# Designing a nanobody against an actinomycete monooxygenase

The target is a monooxygenase from Actinomycetes, or possibly one domain of it. Its binding site combines helices, loops and several strands.

Target sequence: MWAVIGVWDIDADAIEPLRDQLTLMASSKIGLPGFVHGTWTRDGHMIQVYADEADARRYHQAMIDQGAVEPPGVRNVVWAVAEVGAESDASGWTDRAGQHHPPTTSPEPPG

Starting nanobody, 126 residues: QVQLQESGGGLVAAGGSLRLSCAASGNLFPGMIVGWYRQAPGKERELVASIVGIDITDYADSVKGRFTISRDNAKNTVYLAMASLKPEDTAVYYCAAVLPPPFGYSSMREYPYKYWGQGTQVTVSS

Here is the predicted structure of the unmutated complex.
């Protein structure tokens, strides 16, 4: 899996208008080829995970080619592609090869 | 490098129906925000309807309940079904699209659409 990573510097008075759109932004990505999941923080950080490198790089480059679409008070600081090394959630964690590891329920042995 | 082509415009009597189509090129189109705009003579261009993903839609108050936006990602096409047409709906209708930014605007009406079709004329006779 491959990630597209974005970080923005956001003026204090621009934060509130952006909060109303986060659900819209998150849902708009579902139709993109290879999209797996994404997370947007309220203070301007984002990670989107794609099934493979080509899908991540295609989205990354398309945003560059389209041009900056940044509202007033928002400036891009990081726009990058990186390979995912590991992921986890409440059901366990997934390694770089895509193998899922469930949470342990065994107590530590005495001694 | 998205190209958009509208079709389905024409002359129709008041109370009639039309379906506009916006056919797109490119494999990223399923993830784009798509809007239908219209411009009547002497008026500013206005957003009529927009769609994000499969079913997140927004409509101008003047067309709510009469117009329906939808998309078929297998055909790379977005539609505007127009019913109960009025002479006031007479305009050139434009399809517009943008790949959604990672942080966008507060509504689909504020997006800076980047790709535009050439327009299709809709004329509603009284």
């Amino acid at each position: 899996m491959w990630a597209v990573i974005g970080v923005w510097d956001i003026d204090a008075d621009a934060i509130e208008p952006l909060r109303d759109q986060l659900t819209l932004m998150a849902s708009s990505k579902i139709g993109l080829p290879g999209f797996v999941h994404g997370t947007w923080t309220r203070d301007g950080h984002m990670i989107q995970v794609y099934a493979d490198e080509a899908d991540a790089r295609r989205y990354h480059q398309a945003m560059i080619d389209q041009g900056a679409v940044e509202p007033p008070g928002v400036r891009n600081v990081v726009w990058a592609v990186a390979e995912v090394g590991a992921e986890s959630d409440a059901s366990g964690w997934t390694d770089r090869a895509g193998q899922h590891h469930p949470p342990t329920t065994s107590p530590e042995p005495p001694g | 490098q998205v190209q958009l082509q509208e079709s389905g415009g024409g002359l129709v009597a008041a109370g009639g129906s039309l379906r506009l189509s916006c056919a797109a090129s490119g494999n990223l189109f399923p993830g784009m925000i798509v809007g239908w705009y219209r411009q009547a003579p002497g008026k500013e261009r206005e957003l009529v309807a927009s769609i994000v993903g499969i079913d997140i839609t927004d409509y101008a108050d003047s067309v709510k309940g009469r117009f329906t936006i939808s998309r078929d990602n297998a055909k790379n096409t977005v539609y505007l079904a127009m019913a109960s047409l009025k002479p006031e709906d007479t305009a050139v209708y434009y399809c517009a699209a943008v790949l959604p930014p990672p942080f966008g605007y507060s509504s689909m009406r504020e997006y800076p659409y980047k790709y535009w079709g050439q327009g299709t004329q809709v004329t509603v006779s009284s």

Numbering is sequential along each chain rather than by an antibody scheme. Structures here are modelled, and every verdict on binding is a prediction drawn from them, not a measurement. Each variant mutates the reference, the best binder so far, and is compared with it.

## V98K

What does lysine do at position 98 of the binder's CDR3 loop?

Result: The variant is expected to be a weaker binder. Val98 only grazes target Gln66. With lysine, the complex cannot be modelled reliably, so the cause remains uncertain.

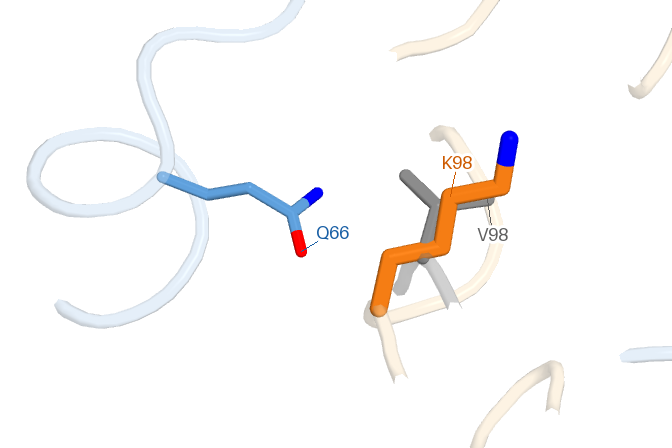
V98K beside target Gln66, with the old side chain gray, the new one orange and target residues blue. These views use one predicted model apiece and draw its polar contacts as dashes; the text counts only contacts that most of the models share.

## P101F/G104K

How do two larger CDR3 side chains fare?

Result: Predicted affinity is about the same. Both positions previously made only glancing contact. Phe101 now rests on target Ala68 and Val69, and Lys104 on target Pro71, but binder Pro100 loses its backbone hydrogen bond to target Lys29.

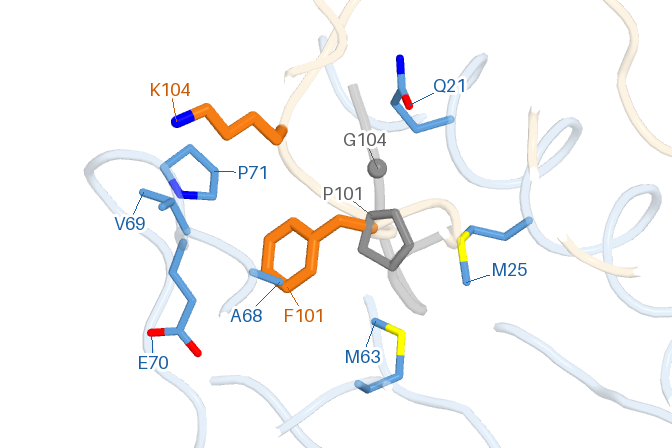
P101F/G104K near target Ala68, Val69 and Pro71.

## F103W/Y111L

What follows from enlarging one aromatic residue and removing another?

Result: The predicted effect is neutral. Phe103 sits against target Trp8, Leu22, Trp40 and Gly44; tryptophan keeps Trp8 and trades the rest for Val69, Glu70 and Pro71. Leu111 lacks the contact Tyr111 makes with target Met25.

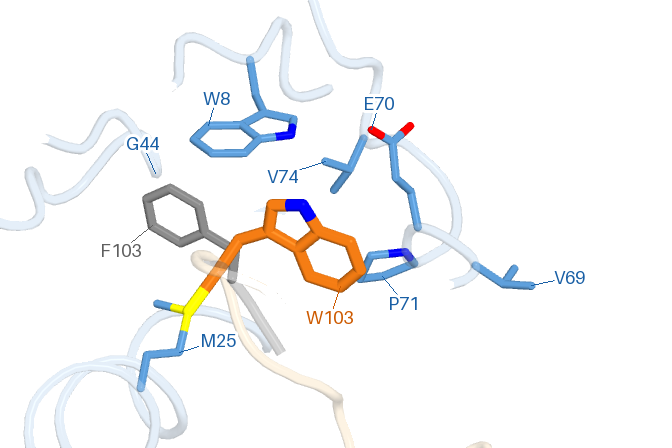
F103W among target Trp8, Val69, Glu70 and Pro71.

## N27P/G104N

Does proline in CDR1, paired with asparagine in CDR3, matter?

Result: Little change in affinity is expected. Pro27 firms up a faint contact with target Arg58, while Asn104, like glycine, merely skims the surface. A few contacts elsewhere in CDR3 disappear.

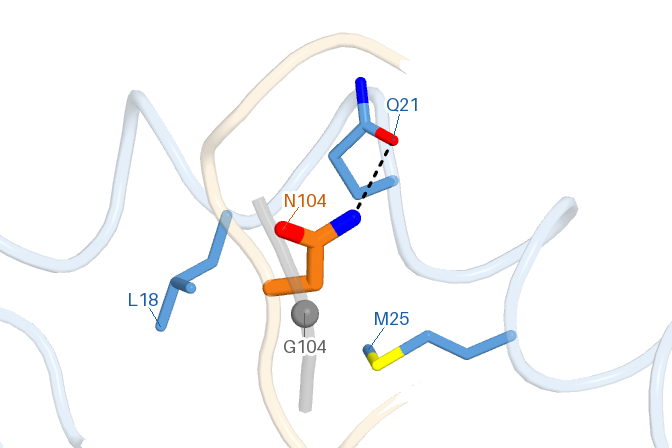
G104N near target Leu18, Gln21 and Met25.

## P100Y

What happens when tyrosine replaces this CDR3 proline?

Result: The variant is expected to bind about equally well. Tyr100 keeps the backbone hydrogen bond to target Lys29 and lies along the target helix at Leu24, Met25 and Ser28. Binder Tyr111 loses that same methionine, which may offset the gain.

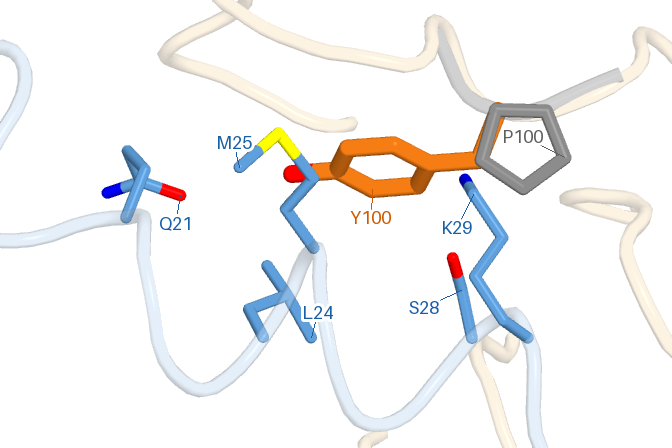
P100Y beside target Leu24, Met25, Ser28 and Lys29.

## Y105Q

How does an amide compare with the ring at position 105?

Result: Predicted binding holds steady. Gln105 gives up tyrosine's packing against target Pro71 but retains the hydrogen bond to target Gln21, which uses the binder's backbone and needs no ring.

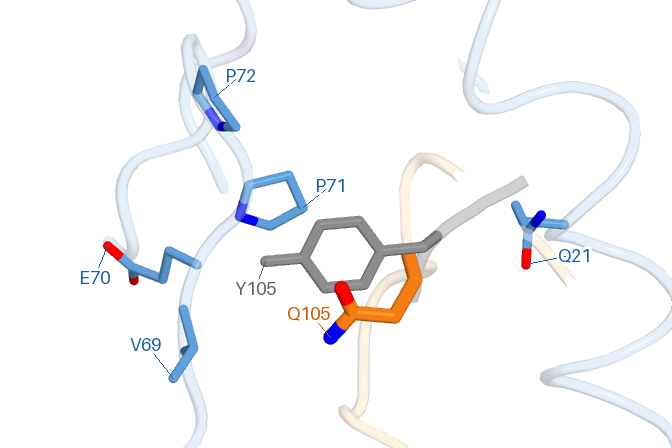
Y105Q near target Gln21 and Pro71.

## L99Y

What does an aromatic side chain do at position 99?

Result: No real shift in affinity is predicted. Like leucine, tyrosine contacts target Ala62 and Met63 and bonds through its backbone to Gln66. Its remaining packing moves from target Tyr59 to Gln66.

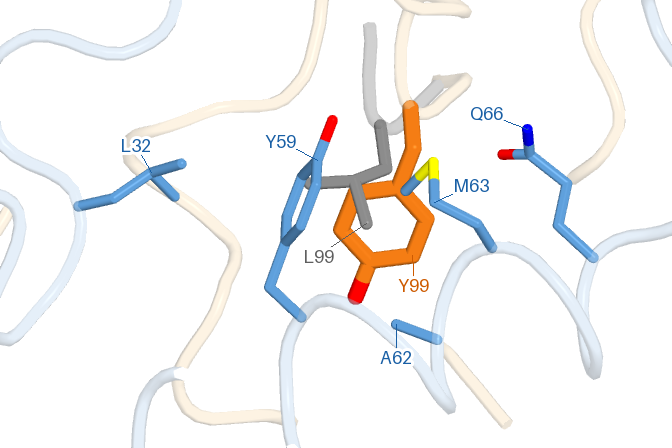
L99Y among target Tyr59, Ala62, Met63 and Gln66.

## V52F

Does extra bulk in CDR2 change anything?

Result: The predicted effect is negligible. Phenylalanine meets the same target residues as valine, Leu24 and Ser28, finding no new partner. The starting design is still the reference.

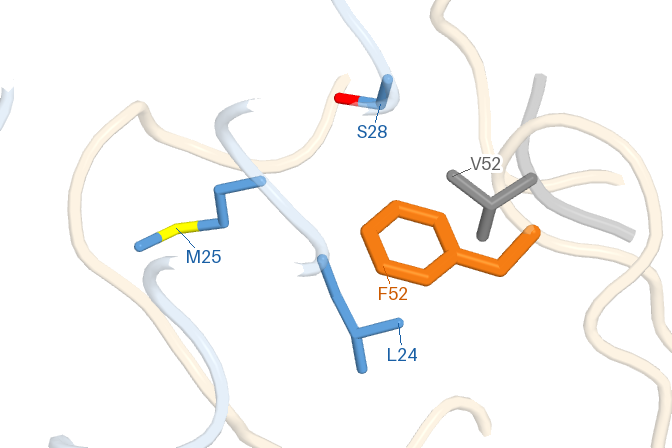
V52F beside target Leu24 and Ser28.

## P30G/F103Y

What comes of a CDR1 glycine together with a hydroxyl on the ring at 103?

Result: The pair is expected to enhance affinity and becomes the reference. Tyr103 keeps phenylalanine's partners, adds target Ile10, and hydrogen-bonds to the target backbone at Thr41, Arg42 and Gly44. Tyrosine plausibly suits a hydrophobic pocket edged by polar backbone groups.

Binder Gly30 loosens proline's contact with target Gly31, while binder Ile54 gains target Ile30. This variant cannot separate the two mutations' contributions.

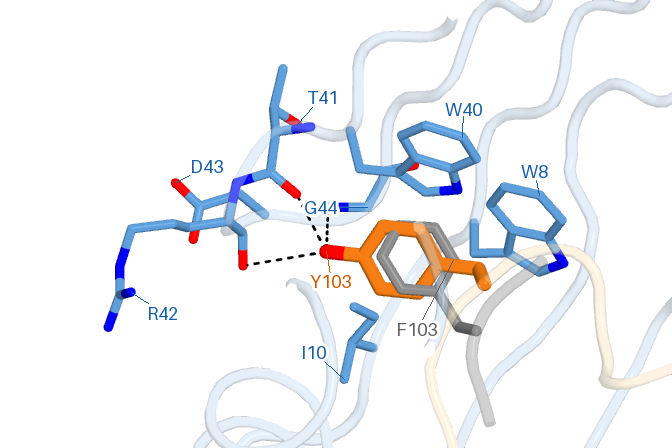
F103Y among target Trp8, Ile10, Thr41, Arg42 and Gly44.

## G104D

How does a negative charge fare at position 104?

Result: It is expected to reduce affinity. Aspartate, like glycine, only brushes target Leu18, Met25 and Pro71, and binder Pro100 loses its bond to target Lys29. Since lysine and asparagine were tolerated in paired mutations, the cost may lie in partly shielding a short, charged side chain from water.

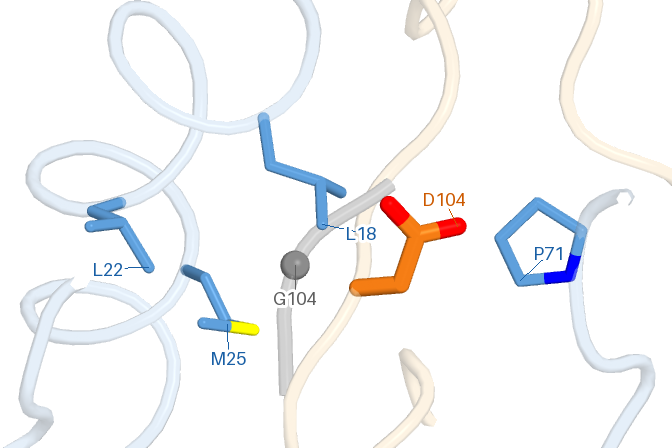
G104D near target Leu18, Met25 and Pro71.

## Y103N

What if position 103 is small and polar?

Result: Expected affinity is roughly unchanged, and the reference keeps tyrosine. Asn103 holds only target Trp8 and Gly44, without tyrosine's hydrogen bonds. The contacts do not explain why this costs so little.

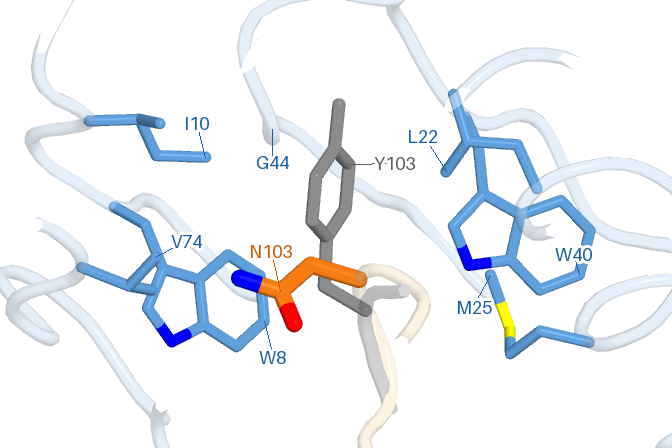
Y103N among target Trp8, Trp40 and Gly44.

## Y103I

What if position 103 is branched and nonpolar?

Result: A weaker binder is expected. Isoleucine touches target Trp8, Ile10, Leu18, Gly44, Pro71 and Val74, but its side chain cannot hydrogen-bond. Taken with the asparagine variant, this suggests the pocket prefers some polarity.

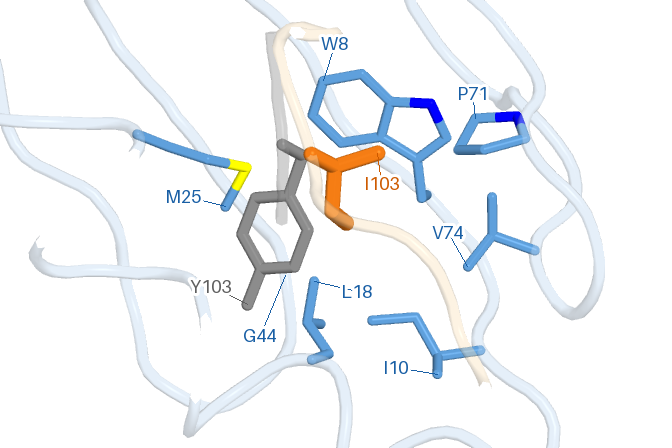
Y103I among target Trp8, Ile10, Leu18 and Val74.

## I54F

How does a ring compare with isoleucine at this CDR2 position?

Result: The two are predicted to bind similarly. Either side chain leans on target Ile30, so the larger one reaches nothing new.

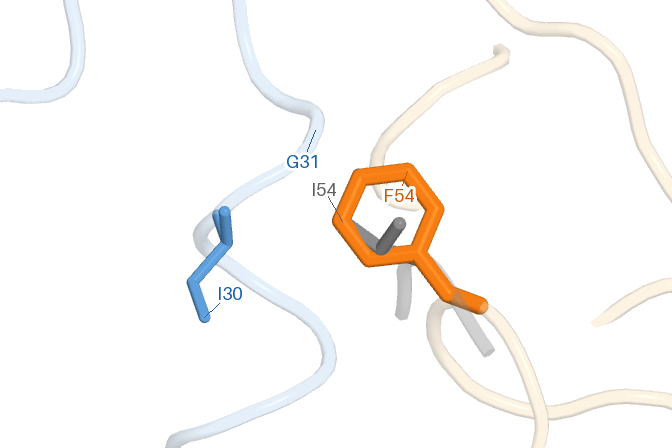
I54F beside target Ile30 and Gly31.

## I54G/Y103F

What happens without the side chain at 54 and the hydroxyl at 103?

Result: The predicted effect is negative. Gly54 lets go of target Ile30. Phe103 stays in the pocket but loses the hydrogen bonds to the target backbone. This fits a preference for polarity there, though either mutation could be responsible.

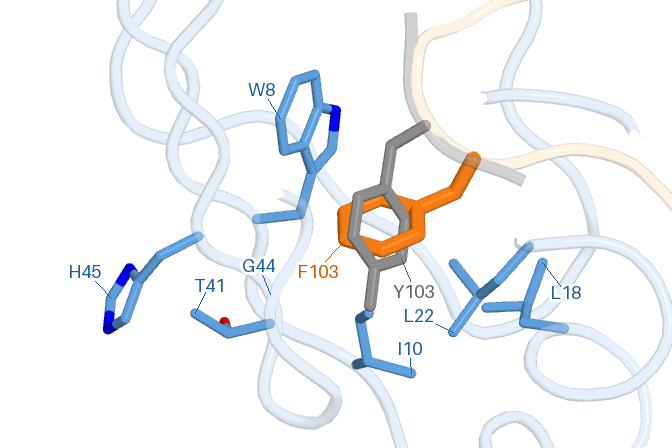
Y103F among target Trp8, Ile10, Thr41 and Gly44.

## V98L

What does leucine do at position 98?

Result: This variant is expected to be a stronger binder and becomes the reference. Leu98 packs against target Gln66, which valine hardly reaches, so a little more nonpolar length seems to close a gap. Nearby, binder Pro101 gains target Val69, and binder Pro102 gains target Met46, although both prolines lose backbone hydrogen bonds.

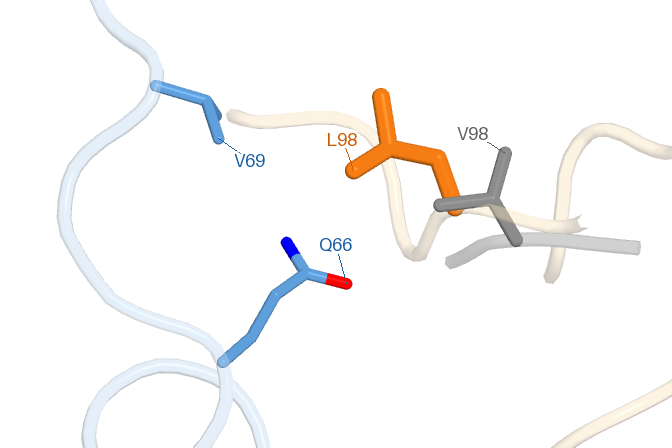
V98L beside target Gln66 and Val69.

## P100I

How does isoleucine fare in place of Pro100?

Result: The predicted effect is positive, and the mutation joins the reference. Ile100 keeps proline's contact with target Met25 and its backbone bond to target Lys29, while binder Tyr103 gains target Leu18. Isoleucine may fit the helix better than proline or tyrosine, but its unchanged partners leave the reason open.

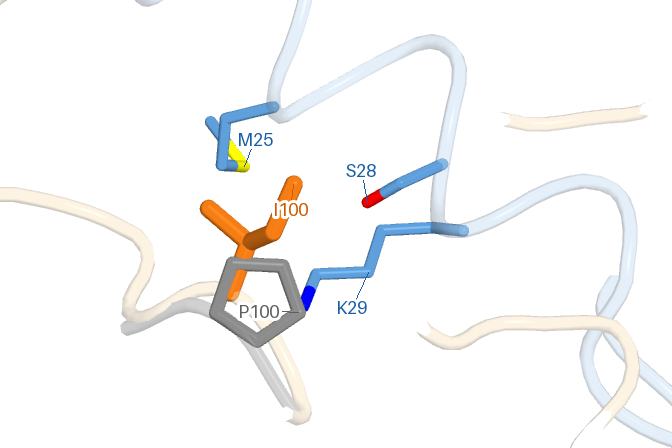
P100I beside target Met25, Ser28 and Lys29.

## I100P/S106A

What if proline returns at 100 while alanine replaces Ser106?

Result: Together they are expected to reduce affinity. Ala106 still touches target Pro17 and adds a backbone bond to target Gln21. Position 100 keeps its partners, but binder Tyr103 loses target Leu18. This mirrors the preceding variant, making proline the likelier cause.

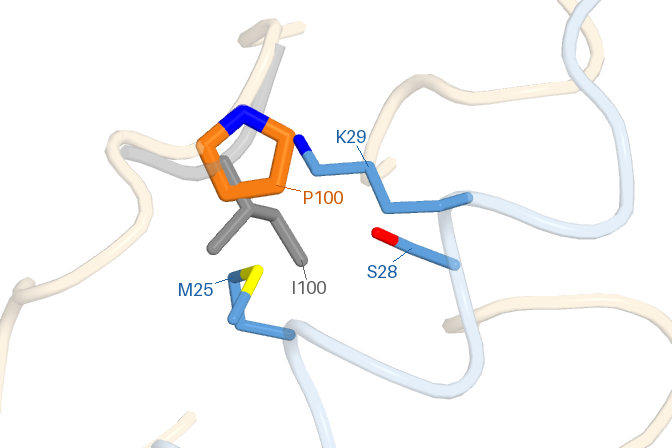
I100P beside target Met25, Ser28 and Lys29.

## I100Y/P102A

How does tyrosine at 100 combine with alanine at 102?

Result: The variant is expected to be a far weaker binder. Tyr100 adds target Leu24 and Ser28. Ala102 keeps target Trp8 and gains Trp79 and a backbone bond to Trp40, but loses proline's packing against Met25 and Met46. The hydrogen bonds of binder Tyr103 also rearrange.

Proline's rigid ring may brace the loop between the target's methionines. However, the favorable Ile100 is lost too, so the blame cannot be assigned to one mutation.

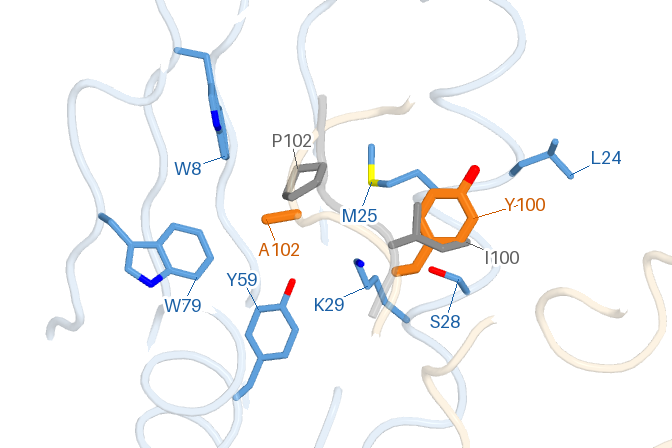
I100Y/P102A among target Trp8, Leu24, Met25, Ser28 and Trp79.

## The final design: P30G/V98L/P100I/F103Y

The best design is the reference established by P100I. It is expected to be a far stronger binder than the start, and its interface is modelled with confidence.

Final sequence: QVQLQESGGGLVAAGGSLRLSCAASGNLFGGMIVGWYRQAPGKERELVASIVGIDITDYADSVKGRFTISRDNAKNTVYLAMASLKPEDTAVYYCAALLIPPYGYSSMREYPYKYWGQGTQVTVSS

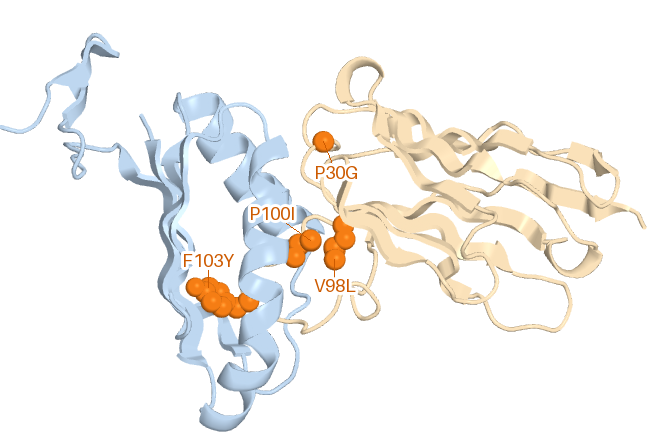
The final complex, with the target pale blue, the binder pale orange and side chains that differ from the start as orange spheres.

## What this target wants

The predictions favor an interface carried by a largely hydrophobic stretch of CDR3. Binder Leu98 and Leu99 cover target Ala62, Met63 and Gln66. Binder Ile100 meets target Met25 and bonds through its backbone to Lys29, while binder Pro102 nestles against target Trp8, Met25 and Met46.

At binder position 103, they favor a side chain with a polar end. Tyrosine both fills the pocket around target Trp8 and bonds to its backbone edge, though asparagine does about as well. In support, binder Leu28 contacts target Leu32 and Arg58, and binder Val52 and Ile56 cover target Leu24.

The predictions argue against lysine at binder position 98, aspartate at 104, isoleucine at 103 and proline at 100, as well as the pairs I54G/Y103F and especially I100Y/P102A. Aromatic replacements at 52, 54, 99 and 100 bring no expected gain, suggesting that fit matters more here than bulk.